# Reading a minibinder's interface with a Leptospira lipoprotein

The starting design is a 93-residue, four-helix minibinder that lies against a largely helical face of a TIGR04452 family lipoprotein from Leptospira.

Target sequence: MKINRVLSFLILTFTLSCSSFYDATGKGTIKSTEAAFQLQNAVFVGMVATVATTSSRLGSLTSVTFIDSAAGIDSKDTSALYEKKKVDACADSILTSIVLTSNLDSGLIAASSCKLKKLP

Starting binder: NEYEELKKELEKLLEEAEKQGESPTLLLKIFKVNLKLQSKQLDNPEEYLKKLEEYFKIAAKSITDEDDYKIFEKYYNEYKSIIEEQIEERKKQ

In silico complex, binder last:
């Protein structure tokens, strides 16, 4: 896998990070860029936990770069909204899968099961 | 200009990963720099700090070895400090 695609993906998500964040008290929605960042945070914590345990099954950087699209997030559509509770559940699933297996690739599999959908 | 310096550092680390292959240490450096870049653009860094803490608590339950937990906590504190620095920096503006 060429690392240049990872660089482009990371830079793209950085430039699209200008978005609002909705809390659970009344809004119930989250913008695509904030949702993508939340899933990346879950992967990140899972990776740190995996490295801390010195596992040989870290996985690949490719799994990280596709985590949001695998979950169904269209981060290029910066106006898209997602149901916050489903994004939270997806992030939790990604994190727990990585931690339980000590493998980033398990996070990608968990993400693909989220099937997040844009709200109308 | 700190933003541009971080972008150059990220590009350098990604190029290094391409030449030498992925390693856990190199991946951690890449994600740390990326977190620094993203933290500068967060609308509400306090909320993301809360999320980071939630995820830390979830992952910590699976780490039973005391020495492994200390390593995990060290990395967590390094990442937490990145977001905390952004919060403090915004207070000075």
């Amino acid at each position: 896998m060429k690392i240049n695609r990872v660089l482009s993906f990371l830079i793209l998500t950085f430039t699209l990070s200008c978005s609002s964040f909705y809390d659970a008290t009344g809004k119930g929605t989250i913008k695509s860029t904030e949702a993508a960042f939340q899933l990346q945070n879950a992967v990140f914590v899972g990776m740190v936990a995996t490295v801390a345990t010195t596992s040989s099954r870290l996985g690949s950087l490719t799994s990280v770069t596709f985590i949001d699209s695998a979950a169904g997030i269209d981060s290029k559509d910066t106006s898209a909204l997602y149901e916050k509770k489903k994004v939270d559940a997806c992030a939790d699933s990604i994190l727990t899968s990585i931690v339980l297996t000590s493998n980033l690739d398990s996070g990608l599999i968990a993400a693909s099961s989220c099937k997040l959908k844009k709200l109308p | 200009n700190e933003y541009e310096e971080l972008k150059k550092e990220l590009e350098k680390l990604l190029e290094e990963a391409e030449k030498q292959g992925e390693s856990p240490t190199l991946l951690l450096k890449i994600f740390k720099v990326n977190l620094k870049l993203q933290s500068k653009q967060l609308d509400n860094p306090e909320e993301y700090l809360k999320k980071l803490e939630e995820y830390f608590k979830i992952a910590a339950k699976s780490i039973t070895d005391e020495d492994d937990y200390k390593i995990f906590e060290k990395y967590y504190n390094e990442y937490k400090s990145i977001i905390e620095e952004q919060i403090e920096e915004r207070k000075k503006q």

Binder helices 2 and 4 cover a hydrophobic stretch around target Phe44, Met47 and Val48. Helix 3 and the loop before it reach more polar ground, including target Glu34, Gln38 and Asp88.

Structures and outcomes are computed, not measured, with each change judged by how a prediction model rates the interface. Substitutions are always made in the best binder so far, called the template.

## 1. What do smaller side chains on helix 4 do?

The substitutions are Glu11 to Phe, Ile71 to Ala and Tyr75 to Gln. On helix 4, Ile71 touches target Ala52 and Tyr75 touches target Val48. Glu11, on helix 1, has no regular partner.

Result: The variant scores below the template. The model cannot place it reliably, perhaps because two hydrophobic contacts are weakened together.

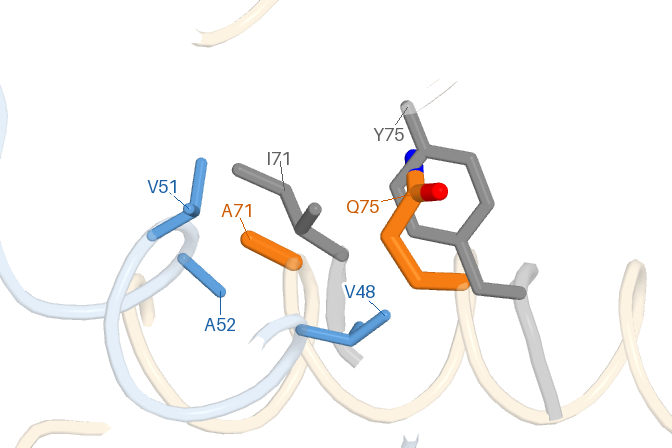
Tyr75 to Gln and Ile71 to Ala near target Val48, Val51 and Ala52, with old side chains gray, new ones orange and target residues blue. In every panel, a dashed line is a polar contact in that particular model; the text counts only contacts that most of the models share.

## 2. What if two aromatic rings are replaced?

This variant changes Ile30 to Leu, Phe31 to Met and Phe72 to Leu. Ile30 makes no consistent contact. Phe31, on helix 2, meets target Phe44, Met47 and Val64, while Phe72, on helix 4, covers target Val45, Val48, Ala49 and Ala52.

Result: Binding is less likely, by the model, and no dependable pose emerges. Flexible side chains may fill these patches less well than rings.

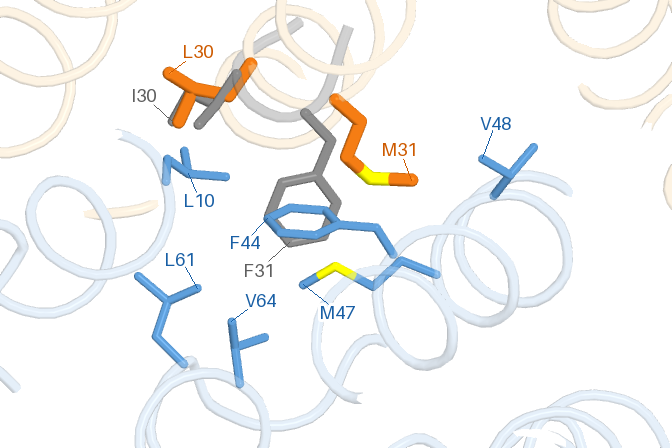
Phe31 to Met and Ile30 to Leu near target Phe44, Met47, Leu61 and Val64.

## 3. How do tyrosines near both ends of helix 2 fare?

Pro24 to Tyr comes with Lys32 to Met and Asp43 to Tyr. Pro24 rests on target Val51 and Leu58, and Lys32 lacks a stable partner. Asp43, in a loop, touches target Ser19 near the similarly charged target Glu34.

Result: The combination is expected to reduce affinity. Its placement is uncertain, though crowding at the compact proline's site is one possible cause.

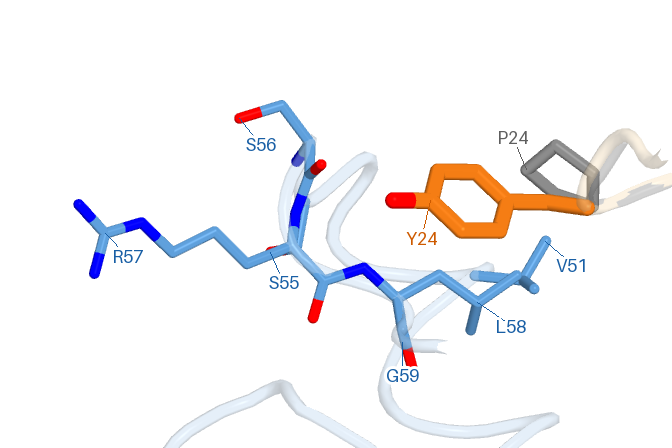
Pro24 to Tyr, overlaid on the template's pose, near target Val51, Ser55 and Leu58.

## 4. Does a ring at position 37 matter?

The only substitution is Leu37 to Phe, at a helix 2 position with no lasting target contact.

Result: The variant scores about level with the template, which stays. The ring finds no partner either, which probably explains the tie.

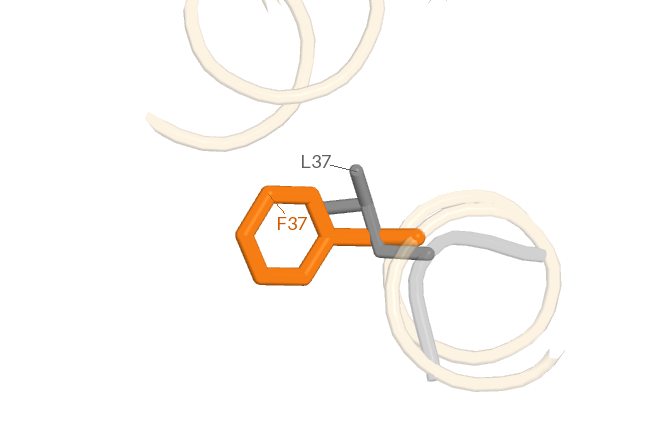
Leu37 to Phe, with the old binder overlaid on the new pose and no target residue close enough to draw.

## 5. What follows from changing Leu27, Asp43 and Glu47?

The substitutions are Leu27 to Tyr, Asp43 to His and Glu47 to Leu. Leu27, on helix 2, nestles among target Met47, Leu58 and Leu61. Asp43 lies by target Ser19 and Glu34, and Glu47, on helix 3, has no consistent contact.

Result: This variant is far less likely to bind, by the model. No reliable pose is available to explain why, but tyrosine may be too bulky or polar for the leucine's niche.

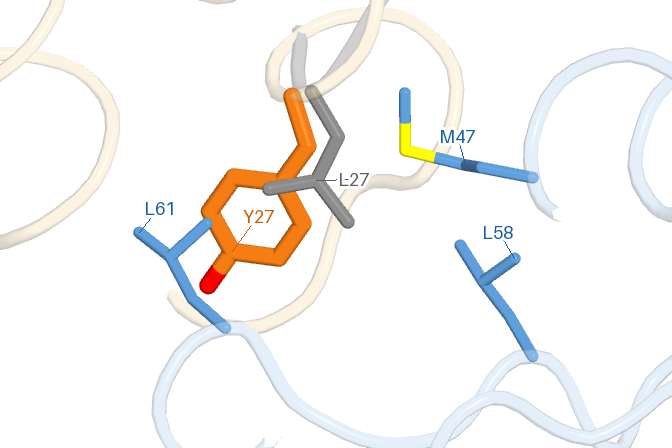
Leu27 to Tyr, overlaid on the template's pose, among target Met47, Leu58 and Leu61.

## 6. How does glutamine compare with tyrosine at position 48?

Tyr48 to Gln replaces a helix 3 ring that leans on target Glu34 and Phe37.

Result: The variant scores far above the template and replaces it. Gln48 hydrogen bonds to both the side chain and backbone of target Glu34, and lies against target Phe37 and Gln38. Nearby, binder Leu42 gains contact with target Glu34, and binder Lys51 with target Gln38. A slim amide seems to suit this polar edge better than a large ring.

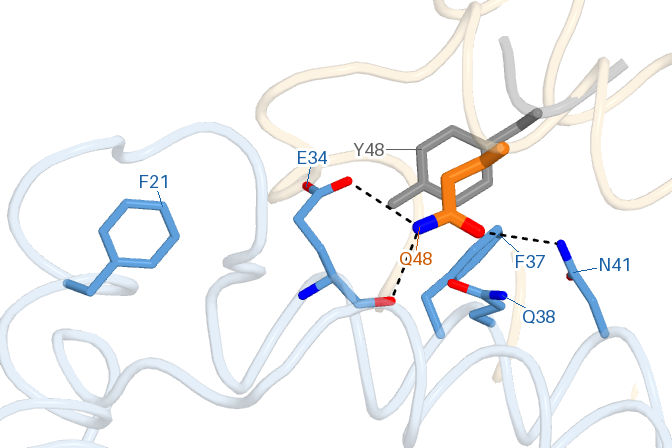
Tyr48 to Gln beside target Glu34, Phe37 and Gln38.

## 7. What does reversing a charge on helix 3 do?

Glu54 to Lys alters a residue with no regular target partner.

Result: Predicted affinity is essentially unchanged, and the template stays. Lys54 forms a salt bridge with target Asp92, but such pairs can add little when water competes for both charges.

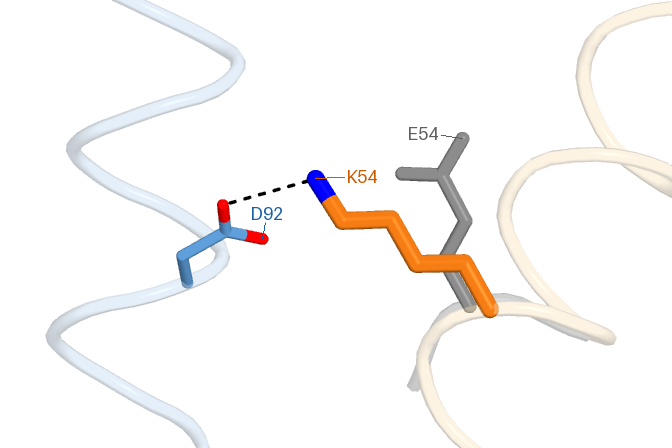
Glu54 to Lys near target Asp92, with the old binder overlaid on the new pose.

## 8. What if that reversal accompanies changes where helix 2 ends?

Glu54 to Lys now joins Gln41 to Asp and Leu42 to Ile. Gln41 grazes target Glu34, loop residue Leu42 contacts target Glu34 and Phe37, and Glu54 is unpaired.

Result: The trio is expected to enhance affinity, and all three are carried forward. Ile42 keeps the leucine's partners, Asp41 makes no stable contact, and Lys54 pairs with target Asp92. Binder Lys51 gains a hydrogen bond to target Gln38 and no longer sits close to positively charged target Lys84. Since Lys54 alone changes little, the gain probably involves one or both of the other substitutions.

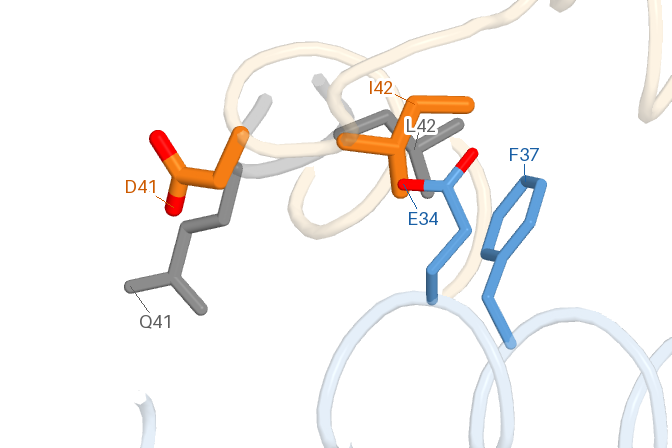
Leu42 to Ile and Gln41 to Asp beside target Glu34 and Phe37.

## 9. How do substitutions across three helices combine?

This variant changes Leu28 to Phe, Phe56 to Tyr and Asp68 to Asn. Leu28 touches target Met47 and Val51, Phe56 brushes target Val45, and Asp68 meets target Ala52 and Thr53.

Result: Binding is about as likely as before, by the model, so none is kept. Phe28 adds target Val48, while Tyr56 stays peripheral. Asn68 hydrogen bonds to the backbone of target Ala52 but leaves target Thr53, so gains and losses may cancel.

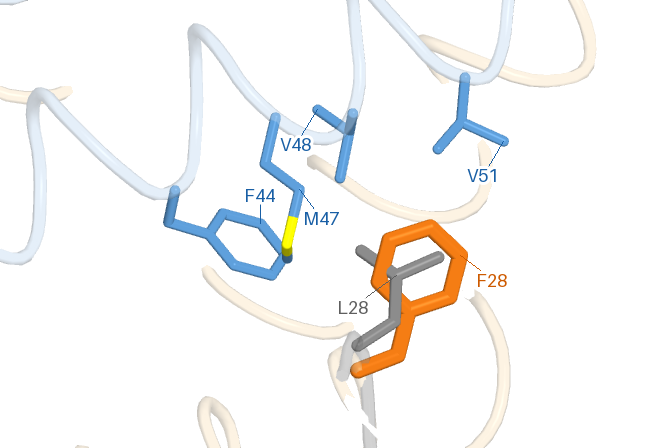
Leu28 to Phe among target Phe44, Met47, Val48 and Val51.

## 10. What does a polar side chain do at position 42?

Ile42 to Asn changes the loop residue lying against target Glu34 and Phe37.

Result: The variant scores below the template. Asn42 retains only target Phe37, and farther away binder Leu28 loses target Met47 and Val51. A hydrophobic residue here may help seat all of helix 2.

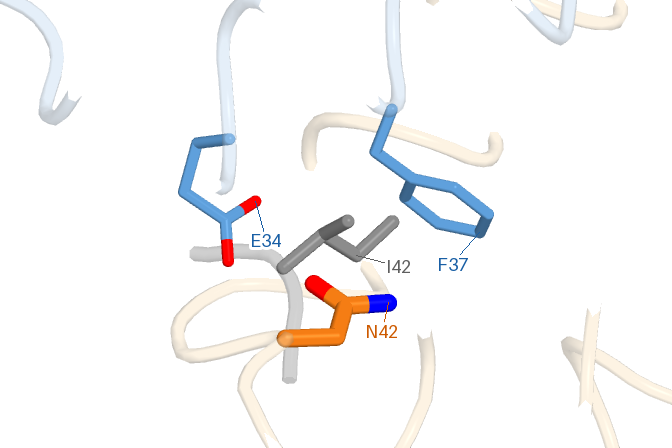
Ile42 to Asn next to target Glu34 and Phe37.

## 11. Does side chain length matter at position 20?

Gln20 to Asn shortens a helix 1 residue that has no persistent target contact.

Result: No real change in affinity is predicted, and the template stands. Asn20 also lacks a partner, the likely reason.

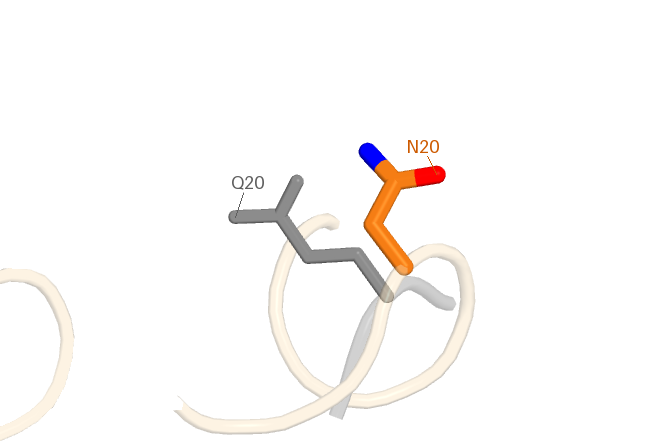
Gln20 to Asn, with no target residue near enough to show.

## 12. What happens when two loops and Leu27 change?

The substitutions are Glu22 to Pro, Leu27 to Phe and Asn44 to Ile. Glu22 touches target Ser60 and Leu61, hydrogen bonding to the latter's backbone. Leu27 also contacts target Leu61, and the backbone of Asn44 hydrogen bonds to target Glu34.

Result: Together they are expected to reduce affinity. Phe27 reaches target Met47, Leu58 and Leu61, but Pro22 touches only target Leu58 and Ile44 disengages. Losing the loop hydrogen bonds may outweigh the added packing.

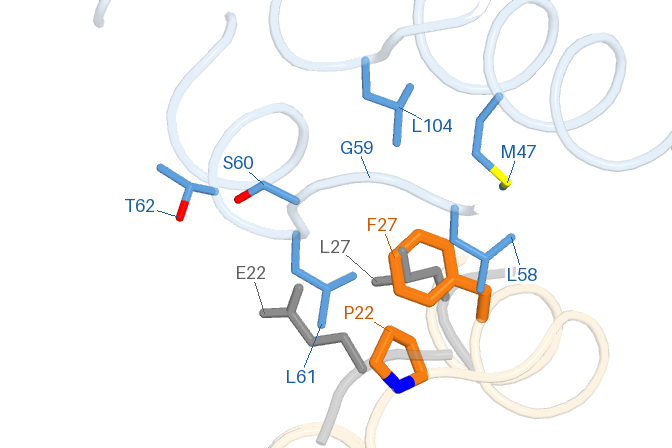
Leu27 to Phe and Glu22 to Pro near target Met47, Leu58, Ser60 and Leu61.

## 13. How does a shorter acid fare at position 47?

Glu47 to Asp trims a side chain that, in this template, forms a salt bridge with target Lys84.

Result: The two designs score about the same, and Glu47 stays. Asp47 only skims target Lys84, suggesting that the bridge contributes little.

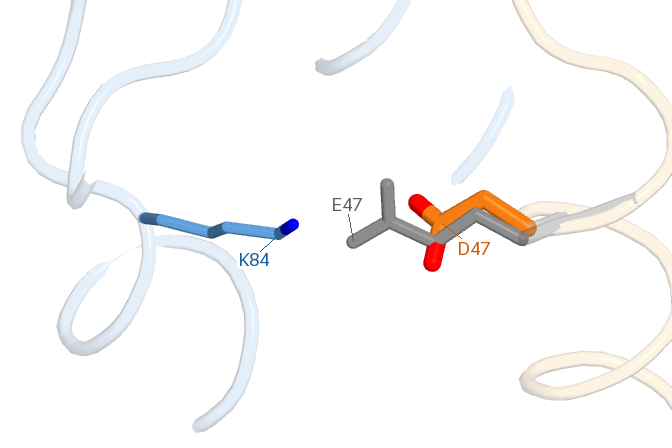
Glu47 to Asp beside target Lys84.

## 14. What does a polar ring do alongside two small changes?

Phe31 to His comes with Gln20 to Asn and Ser62 to Ala. Phe31 sits against target Val43, Phe44, Met47 and Val64. Gln20 has no regular partner, and Ser62, on helix 3, lightly touches target Val99.

Result: The variant is more likely to bind, by the model, and becomes the template. His31 preserves the ring's contacts and adds hydrogen bonds to the side chain and backbone of target Gln40. Asn20 and Ala62 gain no contacts, so histidine is a plausible contributor, although no variant isolates it.

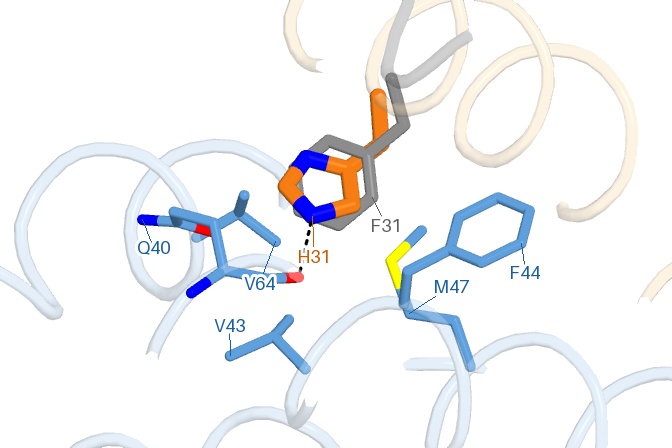
Phe31 to His among target Gln40, Val43, Phe44, Met47 and Val64.

## 15. What does a larger residue do at position 52?

Leu52 to Tyr enlarges a helix 3 side chain resting on target Asn41.

Result: This variant scores far below the template. Tyr52 keeps target Asn41 and adds target Val45, and new hydrogen bonds appear elsewhere. However, binder Pro24 and Leu27 lose target Leu58, and binder Leu28 loses target Phe44. The ring may wedge the binder into a poorer fit.

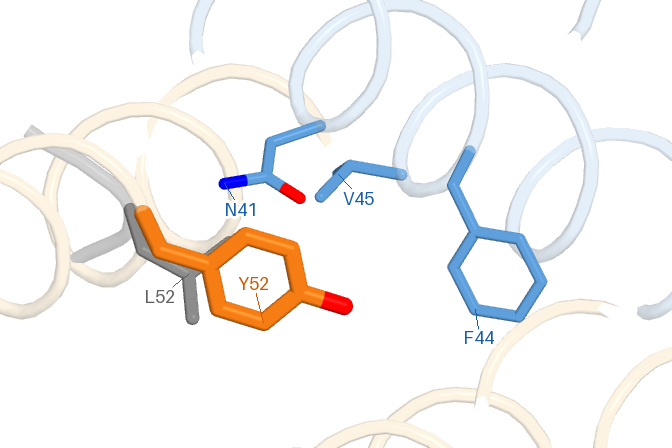
Leu52 to Tyr near target Asn41, Phe44 and Val45.

## 16. What if the side chains around target Phe37 change size?

The substitutions are Leu35 to Tyr, Ser39 to Trp and Ile42 to Val. All three original residues touch target Phe37. Leu35 also meets target Gln40 and Phe44, and Ile42 meets target Glu34.

Result: Affinity is expected to fall. Tyr35 retains only target Phe37, Trp39 finds no stable partner, and Val42 keeps the isoleucine's contacts. Binder Glu22 also loses its hydrogen bond to target Leu61. The large rings may shift helix 2.

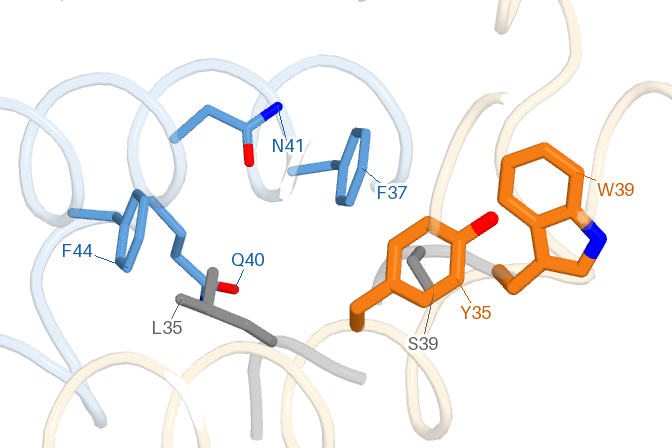
Leu35 to Tyr and Ser39 to Trp near target Phe37, Gln40, Asn41 and Phe44.

## The best design

Variant 14 is the best overall, scoring far above the start. It carries Gln20 to Asn, Phe31 to His, Gln41 to Asp, Leu42 to Ile, Tyr48 to Gln, Glu54 to Lys and Ser62 to Ala.

Final binder: NEYEELKKELEKLLEEAEKNGESPTLLLKIHKVNLKLQSKDIDNPEEQLKKLEKYFKIAAKAITDEDDYKIFEKYYNEYKSIIEEQIEERKKQ

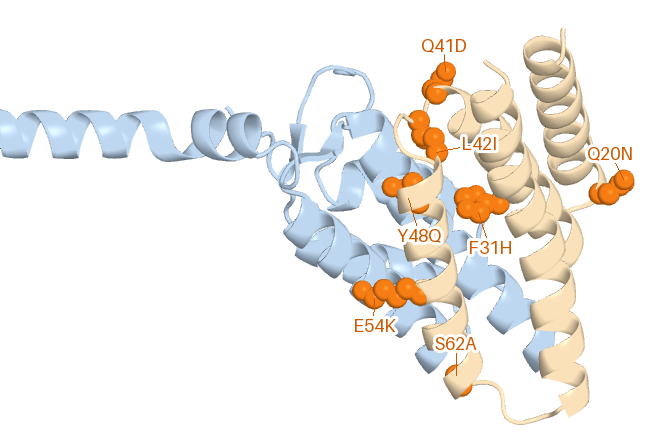
The final complex, with the target pale blue, the binder pale orange and side chains that differ from the start as orange spheres.

## What this target wants from a binder

The predictions favor hydrophobic coverage bordered by hydrogen bonds. Binder Pro24, Leu27, Leu28, Leu35, Phe72 and Tyr75 cover the nonpolar surface from target Phe37 to Leu61. Binder Tyr55, never varied, spans target Gln38 and Leu95.

The clearest preference is glutamine at binder position 48, facing target Glu34. Position 42 favors hydrophobic isoleucine over asparagine beside target Phe37. Combined substitutions suggest, less firmly, a ring that can hydrogen bond to target Gln40 at position 31, and keeping the loop hydrogen bonds of binder Glu22 and Asn44.

The predictions disfavor tyrosine at binder position 52, along with combinations that put large rings at 24, 27, 35 and 39 or shrink the hydrophobic residues of helix 4. Salt bridges from positions 47 and 54 make little difference individually. New contacts appear most useful when the existing interface stays seated.